The target is an HTH araC/xylS-type domain-containing protein from Flavobacterium.

Target sequence: MRKLQNYSAKMIDRLLLFTKYKNKIIQTSIKNTLQTLNSFDEQKKQEYLLTLDQVVVAEKIFLNRNLVIRDLSKKTSIPVHQLSILINTQYNLRFQDYINIKRVSYFIDNVDNLNWKKLTIEGMAWHSGFKSRTTCFRAFLKHTGKSPSDYFKFIKDRSQE

Starting nanobody, with residues numbered straight along the chain as in the target: QVQLVESGGGSVQAGGSLRLSCAASGSTVSRYTIGWFRQAPGKEREGVAALVPVLNLAYYADSVKGRFTVSLDNAKNTVYLQMNSLKPEDTALYYCAATKRVILDGIEPEDFDYWGQGTQVTVSA

The two are predicted to dock like this:
């Protein structure tokens, strides 16, 4: 009886020690991972944002009608998953909305361009990187609250005031 | 909900410079269009500058073009208004404001949803 109870107490002690050791290893690994992610996030995030800005804004990659996130990943050397996370955490956008906002801005900036004088709304959408008038209209409504035609009527009326 | 706190106001002689800060909390500031506004005594609040981070675009009222610059520090979640060559007519209470909409065509107070409490700028002759 005494030996059996003593054996059980030693086994319980070994289990408790193993459990504490295992918990410490797990907590240390979690802490190290969080610290690595934290420092990586800020420094690498700034580098990624500069690279993203150069490719998308300065090089106007958004004009590519067939652009997919994999193409941006290749151009930037940023993995697809990290691009999605970067755009979402920085701007609260999915990839397609991020690109379509730039296409809308480009359309607005170029509507009075002499090279666009004879273009229809569909032609202007095409030259802004949209595949169709429908996708352009949806992007305008989503990001400005107006269709292209309504947007330019609104701007014309506002500027005459 | 984003919360905005302005700082960096003060008194300066004409020709001087100030840098205002708009510190954001509760959300990432780059998710918003950020506007700077000012209100002089007895006048209406007027737009001064706007920043659209997703477009890397800043634009300014004609009265401040060439003298004022907006910028963003993502690490500090803060927008700055650098004010150079200050004039007595720049004296006002300065506000930062935010909206989730992409604003491309003016700096109107009614377009902005979240407001700071303001910081005073006084420019003496």
């Amino acid at each position: 009886m005494r030996k059996l109870q003593n054996y059980s107490a030693k086994m319980i002690d070994r289990l408790l020690l193993f459990t504490k050791y295992k918990n410490k290893i797990i907590q240390t690994s979690i802490k190290n991972t969080l610290q690595t992610l934290n420092s990586f996030d800020e420094q690498k995030k700034q580098e990624y944002l500069l690279t993203l800005d150069q490719v998308v804004v300065a090089e106007k990659i958004f004009l590519n009608r067939n652009l997919v996130i994999r193409d941006l990943s290749k151009k930037t050397s940023i993995p697809v998953h990290q691009l999605s996370i970067l755009i979402n955490t920085q701007y609260n956008l999915r990839f397609q909305d991020y690109i379509n906002i730039k296409r809308v801005s480009y359309f607005i900036d170029n509507v009075d361009n002499l090279n666009w004088k004879k273009l229809t709304i569909e032609g202007m959408a095409w030259h802004s990187g949209f595949k169709s008038r429908t996708t352009c209209f949806r992007a305008f409504l989503k990001h400005t609250g107006k269709s292209p035609s309504d947007y330019f009527k609104f701007i014309k009326d506002r500027s005459q005031e | 909900q984003v919360q905005l706190v302005e700082s960096g106001g003060g008194s300066v002689q004409a020709g001087g410079s100030l840098r205002l800060s708009c510190a954001a909390s509760g959300s990432t500031v780059s998710r918003y269009t950020i506007g700077w506004f000012r209100q002089a005594p007895g006048k209406e609040r007027e737009g001064v500058a706007a920043l659209v981070p997703v477009l890397n675009l800043a634009y300014y009222a004609d009265s401040v073009k060439g003298r004022f610059t907006v910028s963003l520090d993502n690490a500090k979640n803060t927008v700055y208004l650098q004010m150079n060559s200050l004039k007595p007519e720049d004296t006002a209470l300065y506000y930062c404001a935010a909206t989730k909409r992409v604003i491309l065509d003016g700096i109107e107070p009614e377009d902005f949803d979240y407001w700071g409490q303001g910081t005073q700028v006084t420019v003496s002759a």

Everything below, the poses as well as the changes in binding, is what a computational model predicts, not something anyone observed.

The first mutant was L55F/D105G. L55, in CDR2, lay against the target's I101, K102 and S105. D105, in CDR3, sat against I155 and formed a salt bridge with R158. For the L55F/D105G variant, the interface with the target was predicted to bind far worse, so the starting design stayed the parent. The model could not place either new residue reliably, so there are no new contacts to read. Phenylalanine is bulkier than leucine and glycine gives up the aspartate's charge. Either could plausibly hurt, and this pair can't say which did.

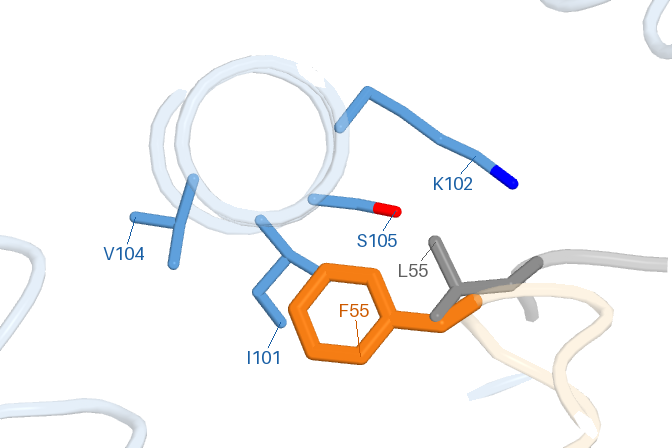
Close-up of L55F, with the old side chain in gray, the new one in orange and the target's I101, K102, V104 and S105 in blue. Each close-up shows one of several predicted models, with close polar atoms joined by dashes; the text follows the consensus of the predictions, so the two can differ.

The next mutant changed one CDR1 residue, R31→Y. The arginine's side chain hydrogen-bonded to the backbone of the target's T89 and rested against Y91 and N92. Computationally, the binder carrying R31→Y bound far more favorably than the parent, and it became the new parent. Y31 kept the hydrogen bond to T89 and the contacts with Y91 and N92, and added Q90. Elsewhere, the binder's E108 now lay against R158, while S30 lost a hydrogen bond to Q90. The likely reason is that an uncharged aromatic ring suits this polar and aromatic patch better than a charged, flexible chain.

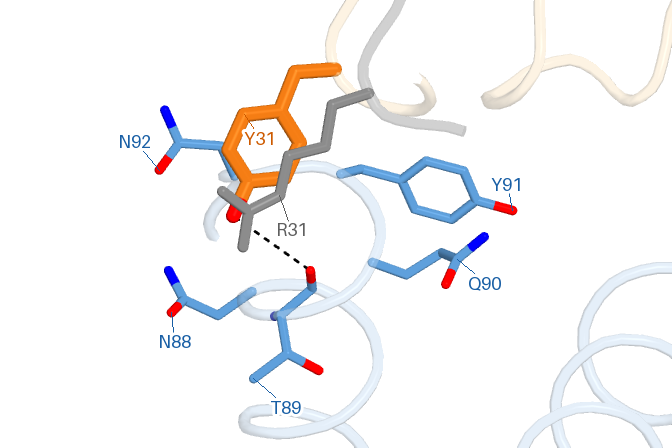
Close-up of R31Y with the target's N88, T89, Q90, Y91 and N92.

Then came L104Y/D111H, both in CDR3. L104 sat against the target's S105, and D111 formed a salt bridge with R158. The predicted verdict on L104Y/D111H was essentially unchanged binding, so the parent was kept. Y104 had no lasting contact with the target, and H111 gave up the salt bridge but settled against F154. E108 also lost its contact with R158. Perhaps the aromatic histidine's contact with F154 made up for some of what was lost, though the two mutations can't be separated here.

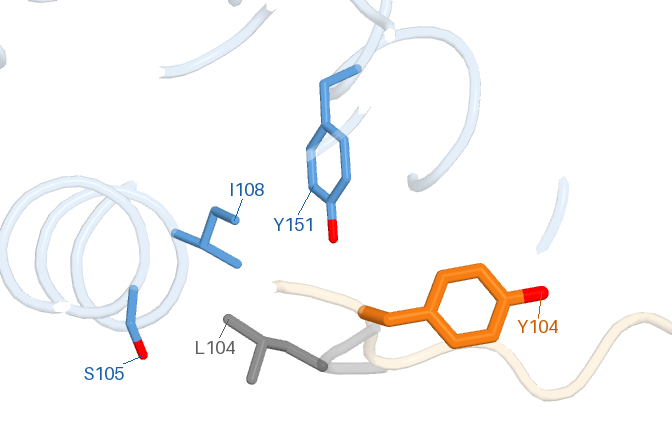
Close-up of L104Y with the target's S105, I108 and Y151.

V54I/D111T was tried on the same parent. V54, in CDR2, nestled among the target's Y91, Y98 and I101, and its backbone hydrogen-bonded to K102. D111 held its salt bridge with R158. The V54I/D111T variant was predicted to bind the target far worse and was dropped. I54 kept all of the valine's contacts and even reached L93, but T111 held on to nothing. Y31 picked up T89, and I103 picked up the target's V104 and S105. Against that, V102 lost both its backbone hydrogen bond and its packing with H143, and L104 lost S105. Threonine has no charge to offer R158, which may be part of it, but the pair leaves the blame unassigned.

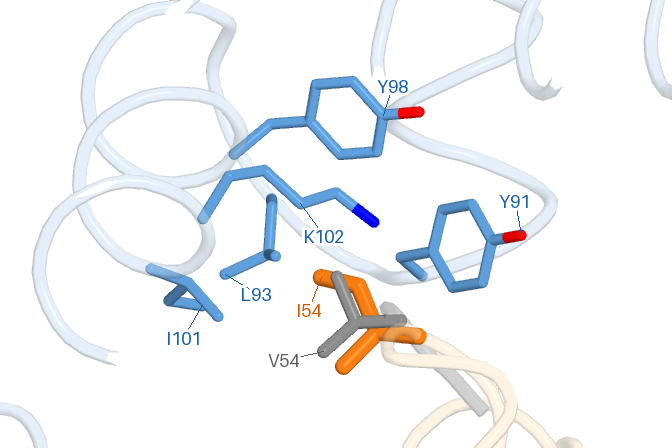
Close-up of V54I with the target's Y91, L93, Y98, I101 and K102.

L55→Y tested position 55 alone. The parent's leucine was still up against I101, K102 and S105. Relative to the parent, predicted affinity for the L55→Y variant was far lower, so the parent stayed. The model gave no trustworthy placement for the tyrosine. Since this was a single mutation, the loss belongs to it, and the likely reason is that tyrosine is larger and more polar than the leucine it replaced.

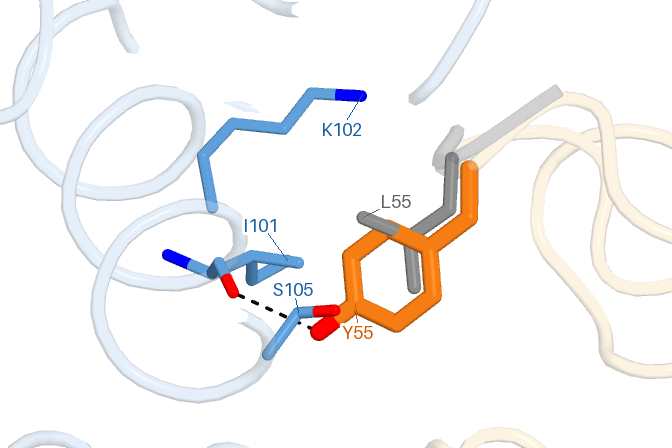
Close-up of L55Y with the target's I101, K102 and S105.

The V54W/L55V mutant changed two neighbors in CDR2. V54 had Y91, Y98 and I101 around it plus the backbone hydrogen bond to K102, and L55 had I101, K102 and S105. For the V54W/L55V variant, the modelled interface bound far worse, and the parent was retained. Neither new side chain could be positioned with any certainty. Tryptophan is much larger than valine, and valine is shorter than leucine, so a poor fit on both counts is a fair guess, with no way to apportion it.

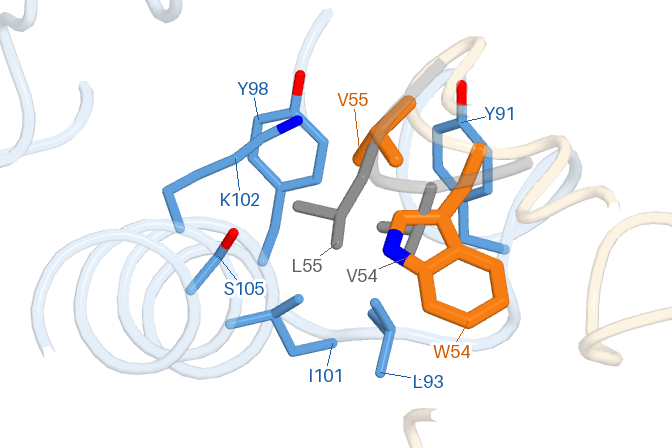
Close-up of V54W and L55V, the variant laid onto the earlier design's pose, with the target's Y91, L93, Y98, I101, K102 and S105.

P53W/E108D paired a CDR2 mutation with a CDR3 one. P53 made only glancing contact with the target's Y91, while E108 lay along R158. Computationally, the binder carrying P53W/E108D bound far less favorably than the parent, which carried on unchanged. Again, neither replacement got a dependable position. Aspartate keeps glutamate's charge but is shorter, and tryptophan is far bulkier than proline. Size may be the issue at one or both sites, but the contacts don't settle it.

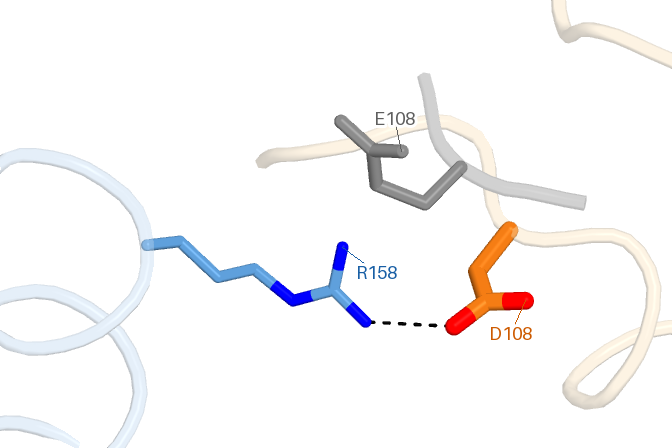
Close-up of E108D with the target's R158.

L55→T went back to position 55 on its own, where leucine covered I101, K102 and S105. The predicted verdict on L55→T was strongly reduced binding, and the parent stayed. T55 only grazed I101 and K102 and lost S105. V54 swapped I101 for L93, V102 lost its backbone hydrogen bond with H143, and L104 lost S105, while I103 gained V104 and H143 on the target. Threonine is smaller and more polar than leucine, so it probably covers this patch too thinly.

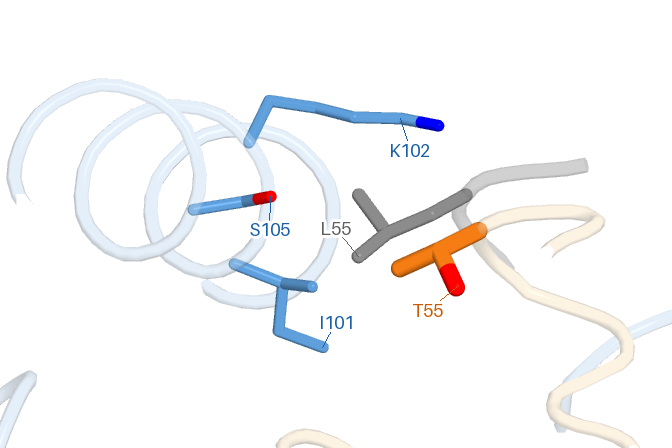
Close-up of L55T with the target's I101, K102 and S105.

D105G/E108K changed two acidic CDR3 residues. In the parent, D105 hydrogen-bonded to the target's Y151 and sat against I155, and E108 lay along R158. The D105G/E108K variant was predicted to bind the target better, and both mutations were carried into the new parent. G105 kept just a light touch on I155. K108 stayed against R158 and formed a salt bridge with E161, and the backbone of L104 gained a hydrogen bond to Y151. The lysine's opposite charge to E161 is the likeliest help, though the pair doesn't prove which mutation mattered.

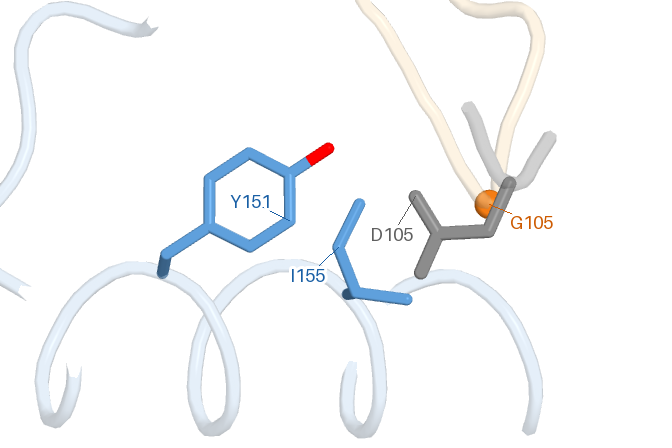
Close-up of D105G with the target's Y151 and I155.

L104Y/G105M was built on that parent. L104 touched S105 and I108 and had its backbone hydrogen bond to Y151, and G105 brushed I155. Relative to the parent, predicted affinity for the L104Y/G105M variant was lower, so neither mutation was kept. On paper the new contacts look richer: Y104 reached S105, I108 and D109, with a hydrogen bond to D109, and M105 sat firmly against I155. The backbone hydrogen bond to Y151 was gone, however. That loss may have contributed, but the contacts don't fully explain the result.

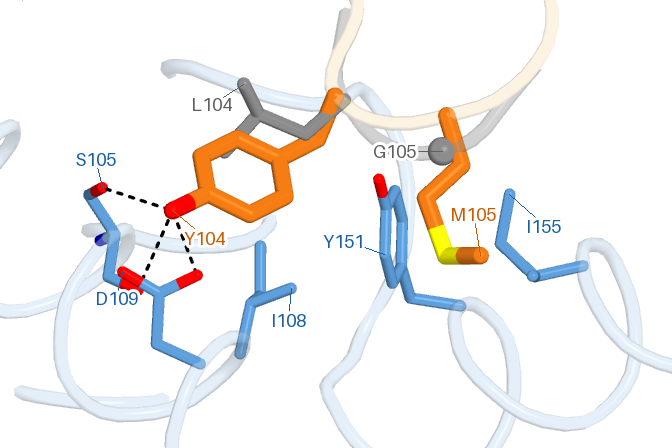
Close-up of L104Y and G105M with the target's S105, I108, D109, Y151 and I155.

Y31→R put arginine back at position 31, where the parent's tyrosine hydrogen-bonded to the backbone of T89 and lay against Q90, Y91 and N92. For the Y31→R variant, the interface with the target was predicted to bind far worse, so tyrosine stayed. R31 kept the bond to T89 and the contacts with Y91 and N92, and gained a backbone-to-backbone hydrogen bond with Q90. S30 also regained its hydrogen bond to Q90. Even so, the side chain's packing against Q90 was lost. More hydrogen bonds didn't compensate, which fits the idea that the aromatic ring is what counts here.

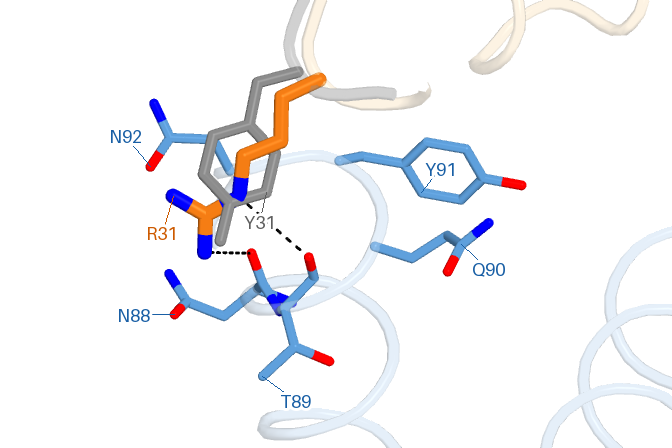
Close-up of Y31R with the target's N88, T89, Q90, Y91 and N92.

The Y31Q/P53W mutant altered the same tyrosine along with P53, which still made only slight contact with Y91. Computationally, the binder carrying Y31Q/P53W bound far less favorably than the parent, which was retained. Neither residue landed in a position the model could stand behind. Glutamine is polar but has no ring, so losing Y31 could account for much of this. The added tryptophan muddies the reading.

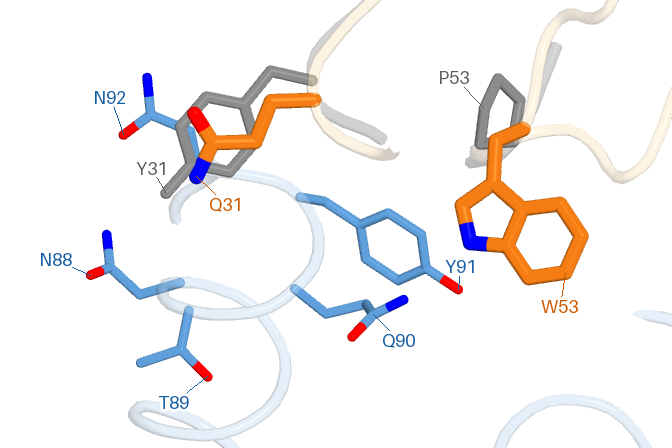
Close-up of Y31Q and P53W with the target's N88, T89, Q90, Y91 and N92.

S30→I changed the CDR1 residue beside it. The serine's side chain hydrogen-bonded to the backbone of the target's Q90. The predicted verdict on S30→I was strongly reduced binding, and the parent stayed. The model found no reliable home for the isoleucine. Its side chain is greasy and can't hydrogen-bond, so it can't replace what the serine did, and it is bulkier too.

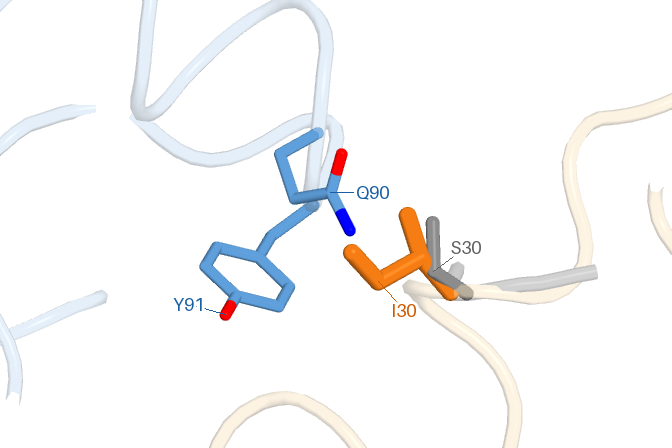
Close-up of S30I, the variant laid onto the earlier design's pose, with the target's Q90 and Y91.

G105I/D111Y returned to CDR3. G105 skimmed I155, while D111 lay against F154 and held a salt bridge with R158. The G105I/D111Y variant was predicted to bind the target worse and was set aside. I105 found Y151 and F154, and I103 gained T144 and Y151. But Y111 merely brushed R158, V54 lost I101, and V102 lost its packing and backbone hydrogen bond with H143. Tyrosine can't supply aspartate's negative charge to R158, a possible factor, but the pair can't be untangled.

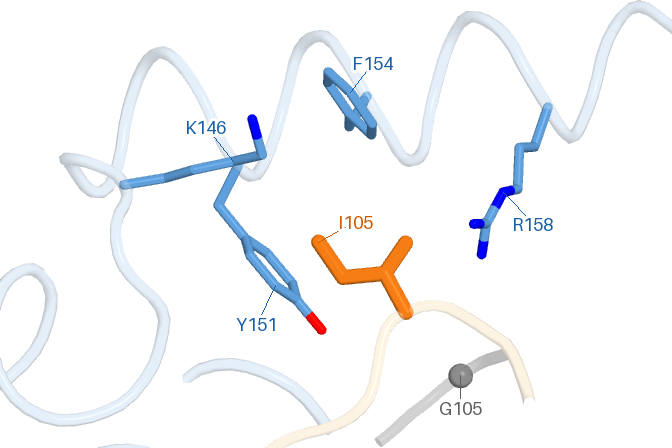
Close-up of G105I, the old binder laid onto the new pose, with the target's K146, Y151, F154 and R158.

R101→Y was a single mutation in CDR3. The arginine had only loose contact with the target's H143, T144 and G145. Relative to the parent, predicted affinity for the R101→Y variant was higher, and it became the new parent. Y101 lay squarely against T144 and G145. The binder's N56 gained a hydrogen bond to D53, while V102 lost its packing on H143. A tyrosine ring probably gives this small, mostly uncharged patch a better surface than a loosely held charged chain.

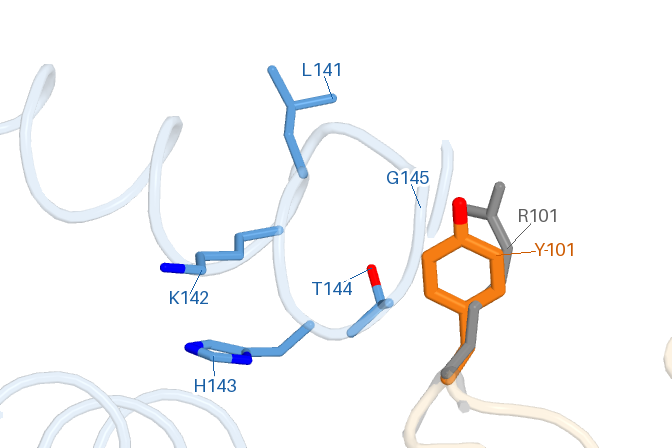
Close-up of R101Y with the target's L141, K142, H143, T144 and G145.

D111→N isolated position 111, where aspartate sat against F154 and paired with R158. For the D111→N variant, the interface was predicted to bind about as well as the parent's, so the parent kept its place. N111 held on to F154 but lost the salt bridge, and Y101 gained H143. Asparagine is nearly the same size as aspartate without the charge. The binder's E110 also pairs with R158, which may be why losing one salt bridge cost so little.

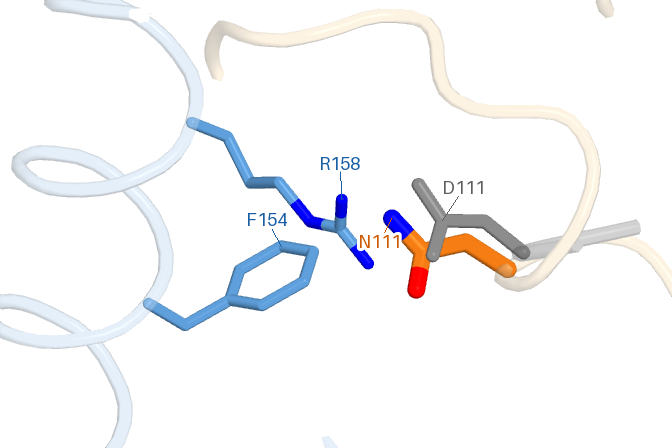
Close-up of D111N with the target's F154 and R158.

The best design overall is therefore the start plus R31Y, R101Y, D105G and E108K, and it is predicted to bind far better than the start: QVQLVESGGGSVQAGGSLRLSCAASGSTVSYYTIGWFRQAPGKEREGVAALVPVLNLAYYADSVKGRFTVSLDNAKNTVYLQMNSLKPEDTALYYCAATKYVILGGIKPEDFDYWGQGTQVTVSA

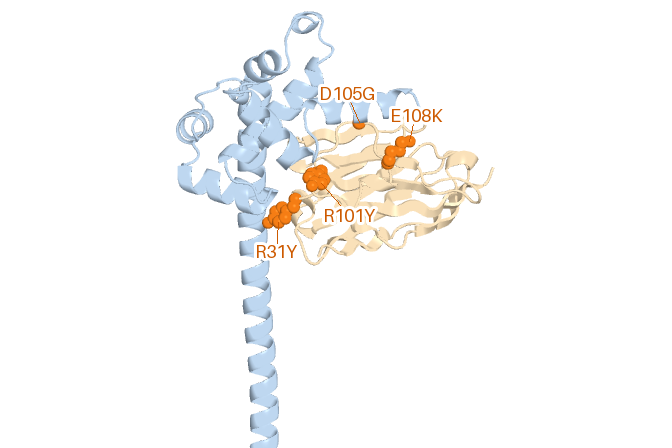
The whole final complex, with the target in pale blue, the binder in pale orange and the side chains that differ from the start as orange spheres.

So what does this target want from a binder? In CDR1, the predictions favor tyrosine at 31, over T89, Q90, Y91 and N92. Arginine did far worse there in a direct swap, and glutamine fared badly alongside P53W. They also favor a small hydrogen-bonding serine at 30, facing Q90; isoleucine alone was costly.

In CDR2, L55 looks like the least forgiving position. It wants a mid-sized greasy side chain against I101, K102 and S105. Tyrosine and threonine each failed alone in the model, and phenylalanine and valine failed in pairs. V54 appears to suit its place near Y91, Y98 and I101, but isoleucine and tryptophan were only tried with other mutations. The same caution applies to P53W, which did badly in both of its pairings.

In CDR3, the predictions favor tyrosine at 101 against T144 and G145, and the combination of glycine at 105 with lysine at 108, where the lysine can pair with E161. Larger greasy residues at 105 gained contacts but came in worse pairs. L104 is reasonable to keep, since tyrosine there was neutral in one pair and worse in another. At 111, the charge seems dispensable: asparagine alone matched aspartate, and the variants that kept contact with F154 held level, while those that lost it fell behind, each with a second mutation in play.

The broader lesson is that extra contacts didn't reliably mean better predicted binding. What the model favored was tyrosine in place of loosely suited arginines, charge matched to E161, and leaving the snug CDR2 contacts alone.